User: The target is dihydrofolate reductase from Micrococcaceae: MAVIYETAATLNGFLATEDDSLDWLFQIPGEQPDITDFMGSAAAMVMGSTTYEWVLAVEDLVAHPEKWASSMGRKPVFVFSTRDLPVPAGADVRILDGDVGRHLSEIRAAAGGGDIWMMGGGGLAAQFLAADALDRIAITMAPVTLARGKPLFSGDVFWDRLRLRSAEKVGEWARLVYDITPAERGTNR
The starting binder is: SKAEELKQAMGMFKLNNALLFRALITSFIKQMAKLLEELEKGEDPEEVLKKIEERIEMFKQMAKNLLERFNKKVAELEAEIKKAEEEEAKNQ

Here is the predicted structure of the unmutated complex.
């Protein structure tokens, strides 16, 4: 079981422009990264309220809960939010407020030994890291740099906690996967 | 089963693609709103029109690219699902 931050970013570490544009993503030619197998096999999902609201709105899922079922199925979805947010009928959506550490038991239990897709963004990823609850970073890096933008990661993690798991060329993209070791390692190795 | 896992993956892929397309449209709308603000600030209307035309052409190209990728992947997943269902039928 791993909590996996899986996302795309620019070469210099941004998720989006400052105004949340992803136009740079849509223009890249050639073979594209494909995480469809990971999407299907992830046992649970974790996201922030902004992402969840976009998910609900794209096909009006509160009014059309059968569309939620056809895409998310029975997968538990955890949404970190200080606001009350609607839940489609029959959806396994759990709105969580407060510290990530308070909810880790519940999130892991819901995944039943499977992997957890932590969808981001960079702030939520940093909160999971600070709670020692982020096990892997899987980043597909676009052949683009931005001068400014929404950071991929808002926390510090240093070389002694990162172990390269894989590196792969996908067209003009680079897919990098690192395992994150527990925070209590005090030796330089 | 493999077939059920692939069907779930296709559903999530379609939803993700809808999210990407909504993001593309939202970005386009924001950029149009910014160009209208340039007119309000006294920018040359011919220059703003030129920027609008360029942005429309970019949007069309990005939308075409996204649709082509979507159609290709759905076709691949449909073939994989059919293959998995045939394998399961042989085992019954």
């Amino acid at each position: 079981m791993a909590v996996i931050y899986e996302t795309a970013a620019t070469l210099n570490g941004f998720l989006a422009t400052e105004d949340d544009s992803l136009d740079w993503l849509f223009q890249i030619p050639g073979e594209q990264p494909d995480i469809t197998d990971f999407m299907g096999s992830a046992a649970a999902m974790v996201m922030g309220s902004t992402t969840y609201e976009w998910v609900l709105a794209v096909e009006d899922l509160v009014a059309h809960p059968e569309k939620w079922a056809s895409s998310m199925g029975r997968k538990p979805v955890f949404v970190f939010s200080t606001r009350d947010l609607p839940v489609p009928a029959g959806a396994d959506v759990r709105i969580l407020d407060g510290d990530v550490g308070r909810h880790l038991s519940e999130i892991r239990a819901a995944a039943g030994g499977g992997d957890i897709w932590m969808m981001g963004g960079g702030g939520l990823a940093a909160q999971f890291l600070a709670a020692d609850a982020l096990d892997r970073i899987a980043i597909t890096m676009a052949p683009v740099t931005l001068a400014r933008g929404k950071p991929l990661f808002s926390g510090d993690v240093f070389w002694d906690r990162l172990r390269l798991r894989s590196a792969e060329k996908v067209g003009e993209w680079a897919r990098l996967v690192y395992d994150i070791t527990p925070a209590e390692r005090g030796t330089n190795r | 089963s493999k077939a059920e896992e692939l069907k779930q993956a296709m559903g999530m892929f379609k939803l993700n693609n809808a999210l990407l397309f909504r993001a593309l449209i939202t970005s386009f709308i924001k950029q149009m709103a910014k160009l209208l603000e340039e007119l309000e600030k006294g920018e040359d209307p011919e220059e703003v029109l030129k920027k609008i035309e360029e942005r429309i052409e970019m949007f069309k190209q990005m939308a075409k690219n996204l649709l082509e990728r979507f159609n290709k992947k759905v076709a691949e997943l449909e073939a994989e699902i059919k293959k998995a269902e045939e394998e399961e039928a042989k085992n019954q």

Model: Every structure and binding outcome here is a prediction from modeling, not a measurement.

User: What happens to binding with Gln8Arg and Ala18Lys, both in the binder's first helix?

Model: Predicted binding is roughly unchanged. Lys18 trades packing on target Val58 for a salt bridge to target Glu59, while Arg8 loses glutamine's hydrogen bond to the target's Ser71 backbone. Gain and loss may cancel. The starting design remains the template.

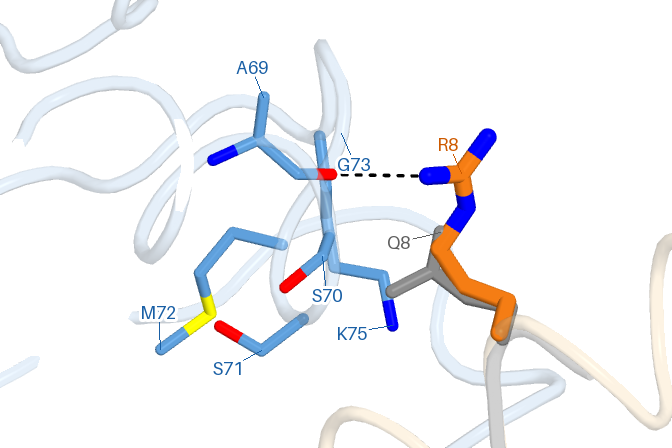
Gln8Arg near target Ser71, with the old side chain gray, the new one orange and target residues blue. Here and below, any dashes link polar atoms that lie close in one sampled model; the text goes by what most predictions agree on, which may be fewer bonds.

User: Do Arg55Tyr and Arg69His, in the second helix, tend to improve or spoil binding?

Model: Neither, in the prediction. Tyr55 replaces a salt bridge to target Asp23 with a hydrogen bond. His69 still packs on target Gln32 but loses the hydrogen bond to the target's Ile28 backbone. Neither arginine seems essential here.

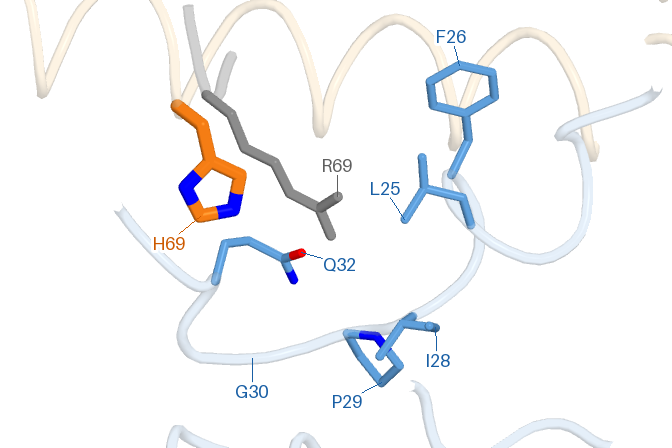
Arg69His near target Ile28 and Gln32.

User: Up, down, or flat: binding after Leu19Tyr and Leu66Ile?

Model: Flat, as modeled. Tyr19 keeps leucine's packing on the target's helical Trp54 and Val58 but loses Val55, while Ile66 settles against target Phe26. Hydrophobic contact seems merely redistributed.

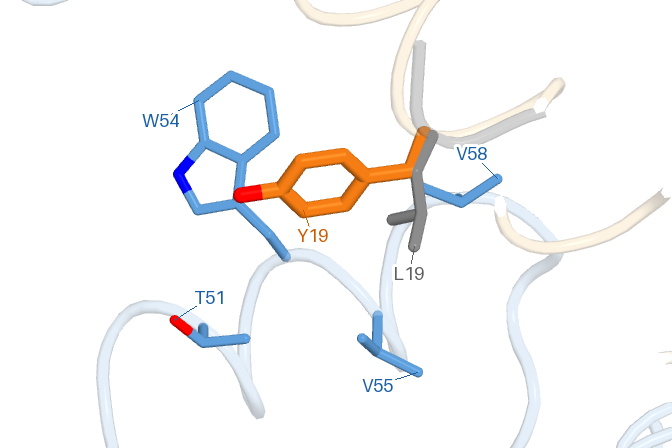
Leu19Tyr beside target Trp54, Val55 and Val58.

User: Tag the Arg22Glu and Lys73Glu candidate: better, worse or tie.

Model: Worse, by prediction. Glu22 keeps target Val58 and exchanges Ala57 for Trp54. Lys73 had a salt bridge to target Asp34; Glu73 puts a like charge there instead, a plausible penalty despite its new hydrogen bond to target Thr36.

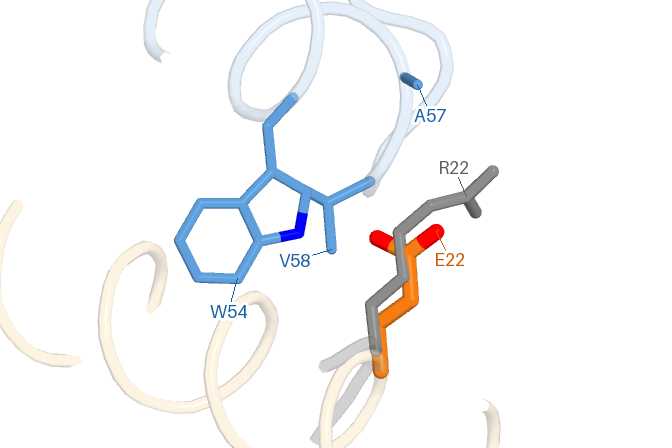
Arg22Glu beside target Trp54, Ala57 and Val58.

User: What if we go with Met12Trp and Met58Asn?

Model: Predicted binding gets weaker. Met12 lies against target Met39, Met45, Lys75 and Trp117; tryptophan keeps only Met39 and Trp117, perhaps because its rigid ring fits poorly. Asn58 also loses methionine's faint contact with target Gln27, so either mutation could be responsible.

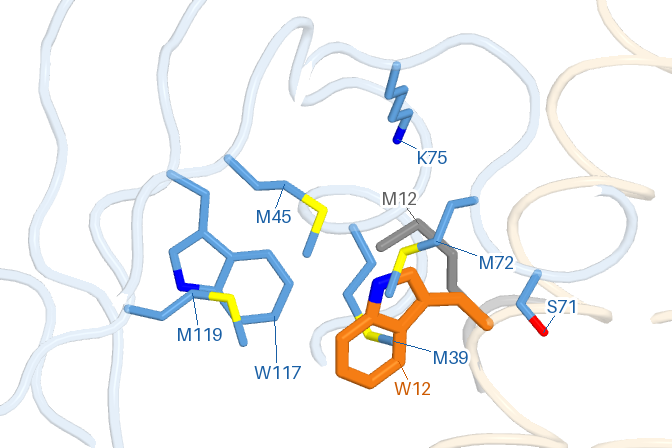
Met12Trp among target Met39, Met45, Lys75 and Trp117.

User: Do Glu5Arg and Ser27Pro help or hurt?

Model: They are predicted to do neither. Arg5 gains packing on target Ser41. Pro27 rests on target Ser21 but gives up serine's hydrogen bonds to it and to target Asp23. Proline usually strains a helix, yet this pair is tolerated.

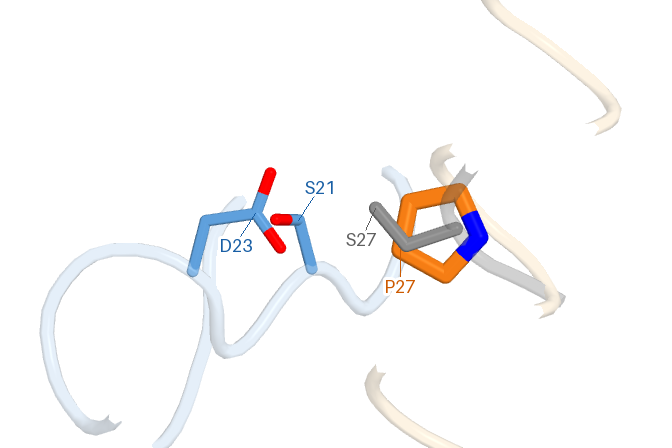
Ser27Pro beside target Ser21 and Asp23.

User: Up, down, or flat after Met12Leu and Lys73Gln?

Model: Up, the prediction says, and this candidate becomes the template. Leu12 keeps target Met39 and Met45 and exchanges Lys75 and Trp117 for Ser71 and Met72, suggesting that a compact aliphatic side chain suits these methionines. Gln73 hydrogen-bonds to target Asp34 in place of the salt bridge. Binder Phe13 also gains target Thr36, and binder Asn65 bonds to the target's Phe26 backbone. Neither mutation can claim the credit alone.

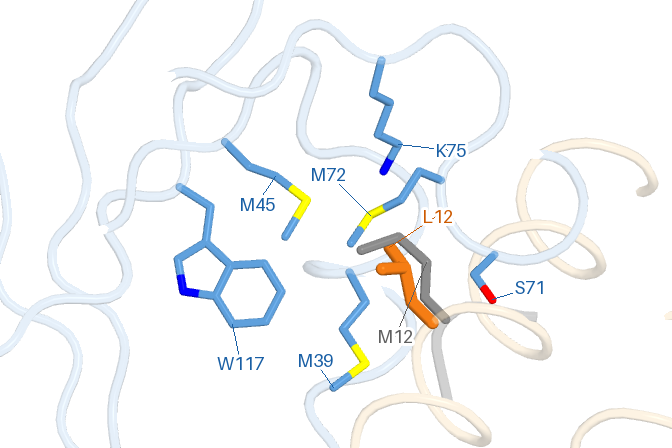
Met12Leu among target Met39, Met45, Ser71 and Met72.

User: Better, worse or tie for Ser27Lys with Arg69Ala?

Model: Far worse in the prediction, with no reliable bound arrangement. Ser27 had hydrogen-bonded to target Ser21 and Asp23, and Arg69 to target Gln32. Disturbing both sites may be too much, but there are no trustworthy new contacts to inspect.

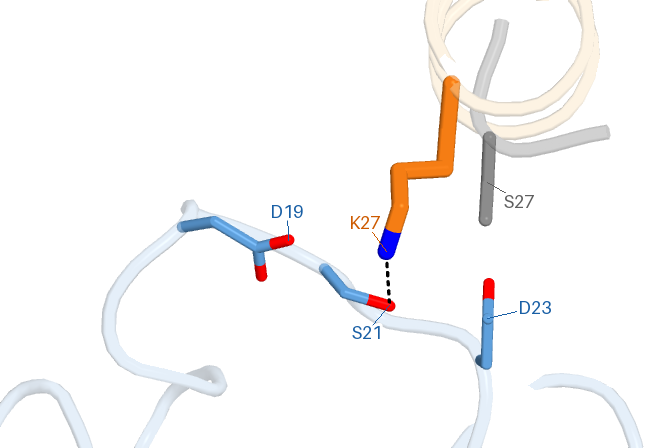
Ser27Lys near target Asp19, Ser21 and Asp23.

User: What happens with Gly11Glu and Arg55Asn?

Model: Modeled binding weakens. Glu11 packs on target Ser70 and Ser71, which glycine only grazed, possibly crowding a charge into the interface. Position 55 has no stable target contact in this template or the candidate, so the contacts leave the cause unclear.

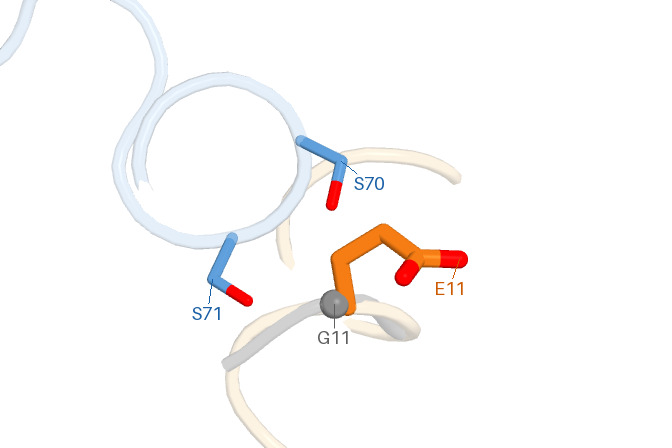
Gly11Glu beside target Ser70 and Ser71.

User: Does Arg55Asn paired with Asn65Leu improve or spoil binding?

Model: It is predicted to spoil it badly. Asn55 again finds no lasting partner. Asn65 hydrogen-bonded to the backbone of target Phe26 and Gln27 and packed on Pro29; leucine cannot form those bonds and only brushes Phe26. First-helix contacts shift too. Exposed backbone probably favors a polar partner here.

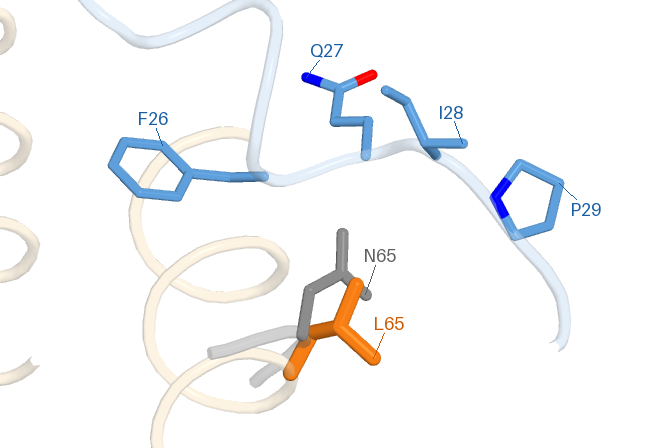
Asn65Leu near target Phe26, Gln27 and Pro29.

User: Up, down, or flat with Arg69Ile and Gln73Ile?

Model: Predicted flat. The isoleucines pack on target Gln32 and Asp34, respectively, without the former hydrogen bonds. This target loop apparently accepts packing in their place.

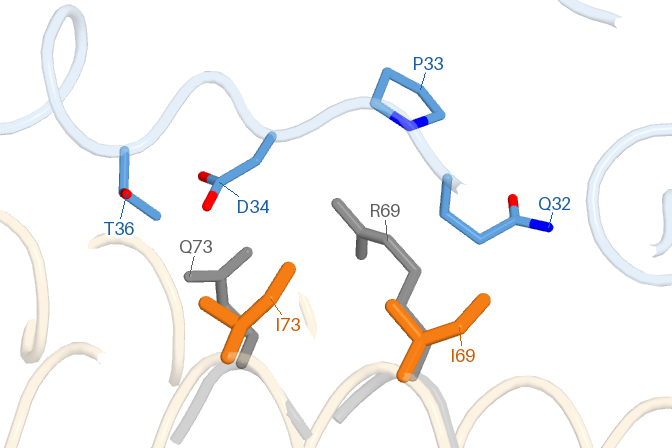
Arg69Ile and Gln73Ile beside target Gln32, Asp34 and Thr36.

User: How would you tag Met62Ser with Leu77Tyr?

Model: Far worse, as computed. Met62 spanned target Asp23, Phe26 and Gln27; little serine loses Asp23, though it hydrogen-bonds to Gln27. Tyr77 adds a hydrogen bond to target Thr36, but binder Ala9 and Phe13 lose their packing there. The new polar bonds seem a poor substitute for close fit.

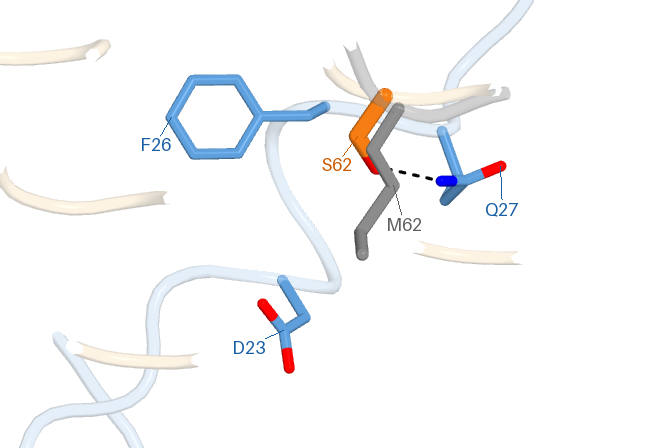
Met62Ser beside target Asp23, Phe26 and Gln27.

User: What happens if we use Arg69Lys and Gln73Lys?

Model: Binding is expected to weaken. Lys69 trades its hydrogen bond from target Gln32 to the Ile28 backbone, and Lys73 restores the salt bridge to target Asp34. However, binder Asn65 loses its bond to target Phe26, and binder Ala9 leaves target Thr36. Those losses may outweigh the charge pairing.

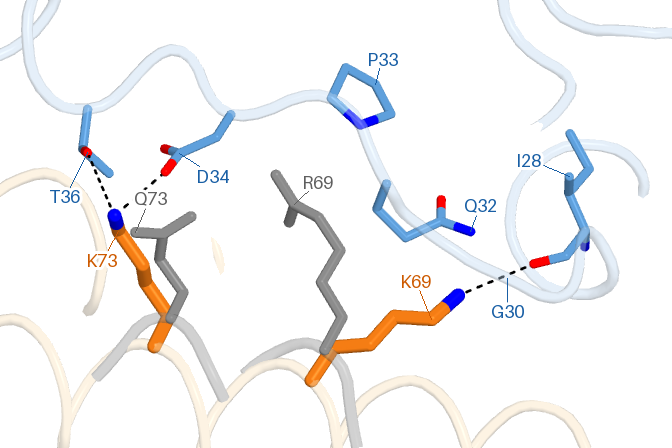
Arg69Lys and Gln73Lys near target Ile28, Gln32, Asp34 and Thr36.

User: Do Ala9Gly and Gln73Met tend to improve binding or spoil it?

Model: Neither, by prediction. Gly9 largely loses alanine's packing on target Thr36, while Met73 packs on target Asp34 and Thr36 without glutamine's hydrogen bond. Position 73 again appears tolerant of an uncharged replacement.

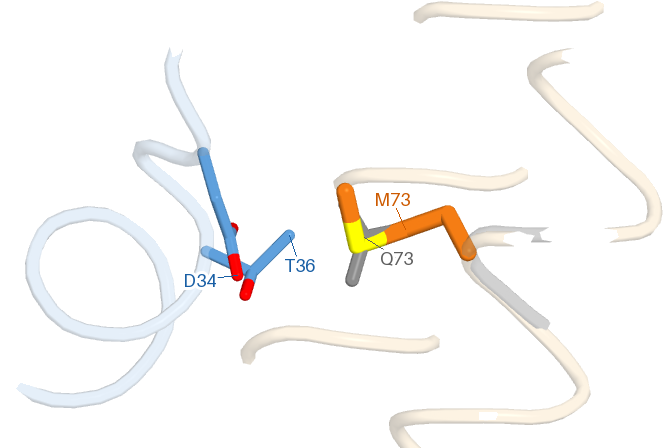
Gln73Met beside target Asp34 and Thr36.

User: Up, down, or flat for Leu20Ile and Met58Tyr?

Model: Sharply down in the model, which yields no dependable complex. Leu20 had packed on target Phe26, and Met58 lightly touched target Gln27. Isoleucine's branching or tyrosine's bulk might disrupt the fit, but that is conjecture.

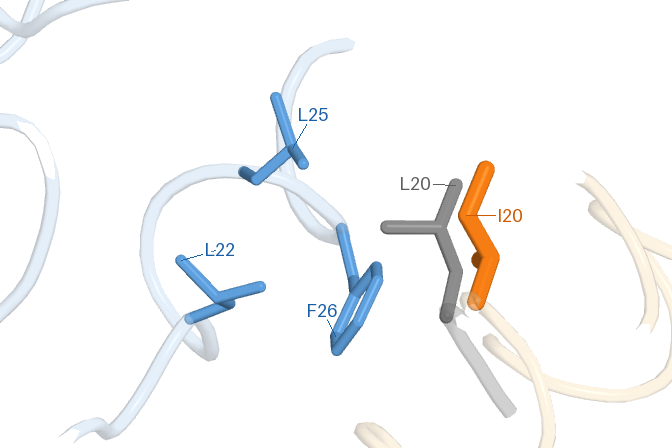
Leu20Ile near target Leu22, Leu25 and Phe26.

User: Tag Leu12Tyr with Met58Gln.

Model: Predicted far worse. Tyr12 keeps the target methionines, trades Ser71 for Lys75 and hydrogen-bonds to the Met72 backbone, but binder Gln8 loses its hold on target Ser71 and Lys75. Gln58 slips away from target Gln27. An aromatic at 12 may be too bulky, although both such candidates also replace binder Met58.

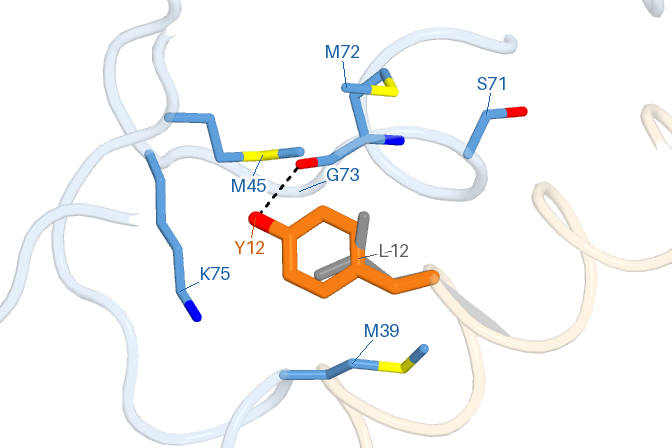
Leu12Tyr among target Met39, Met45, Met72 and Lys75.

User: What do Lys2Val and Gln31Ala do to binding?

Model: Very little, in the prediction. Val2 loses a marginal contact with target Asp37, and Ala31 loses the hydrogen bond to target Asp23. Both contacts look dispensable.

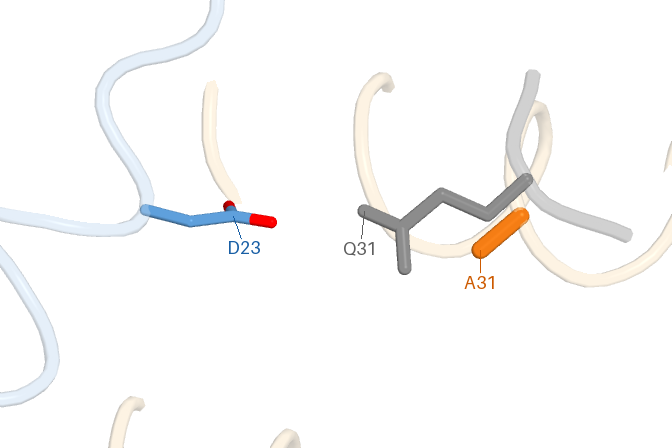
Gln31Ala near target Asp23.

User: Do Arg22Ala and Glu80Arg improve or spoil binding?

Model: They are predicted to improve it, and both enter the template. Ala22 keeps packing on target Trp54 while giving up Ala57 and Val58. In the second helix, Glu80 sat near the like charge of target Asp37, and Arg80 forms a salt bridge instead. Binder Lys34 also regains its salt bridge to target Asp19. Turning repulsion into attraction is a plausible reason, though the mutations are not separated.

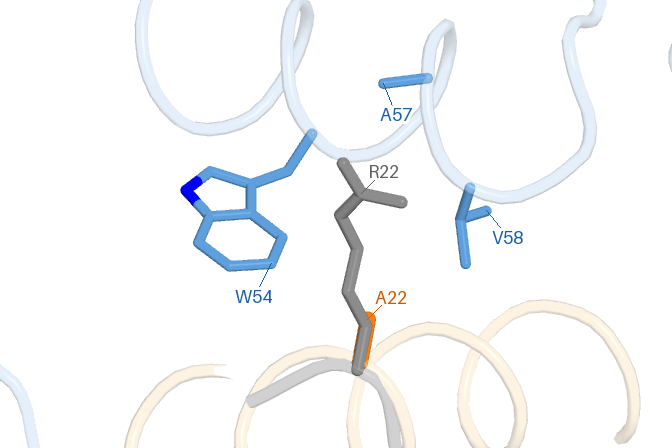
Arg22Ala beside target Trp54, Ala57 and Val58.

User: Which design is best overall, and what does this target want?

Model: The best carries Met12Leu, Arg22Ala, Lys73Gln and Glu80Arg, and is predicted, with a confident interface, to bind far better than the start: SKAEELKQAMGLFKLNNALLFAALITSFIKQMAKLLEELEKGEDPEEVLKKIEERIEMFKQMAKNLLERFNKQVAELEARIKKAEEEEAKNQ

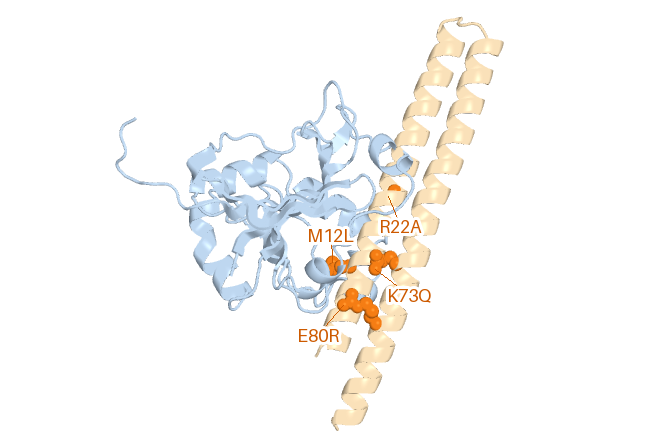
The final complex, with the target pale blue, the binder pale orange and side chains that differ from the start as orange spheres.

The predictions favor hydrophobic packing at the center: binder Leu12 against target Met39, Met45 and Met72; binder Leu19 against target Trp54, Val55 and Val58; and binder Leu20, Leu24, Met62 and Leu66 around target Phe26. Alanine suffices at binder position 22.

Around this, they favor a hydrogen-bonding side chain at binder 65 for the target's Phe26 backbone, an uncharged one at 73 beside target Asp34, and a positive one at 80 facing target Asp37. Binder Lys34 and Arg55 pair with target Asp19 and Asp23.

Since mutations come in pairs, the warnings are tentative. The predictions disfavor aromatics at binder 12, replacing Met58, shrinking Met62, leucine at 65, asparagine at 55 and glutamate at 73, as well as the combination of Ser27Lys and Arg69Ala. An added hydrogen bond or salt bridge does not guarantee better predicted binding when neighboring contacts are lost.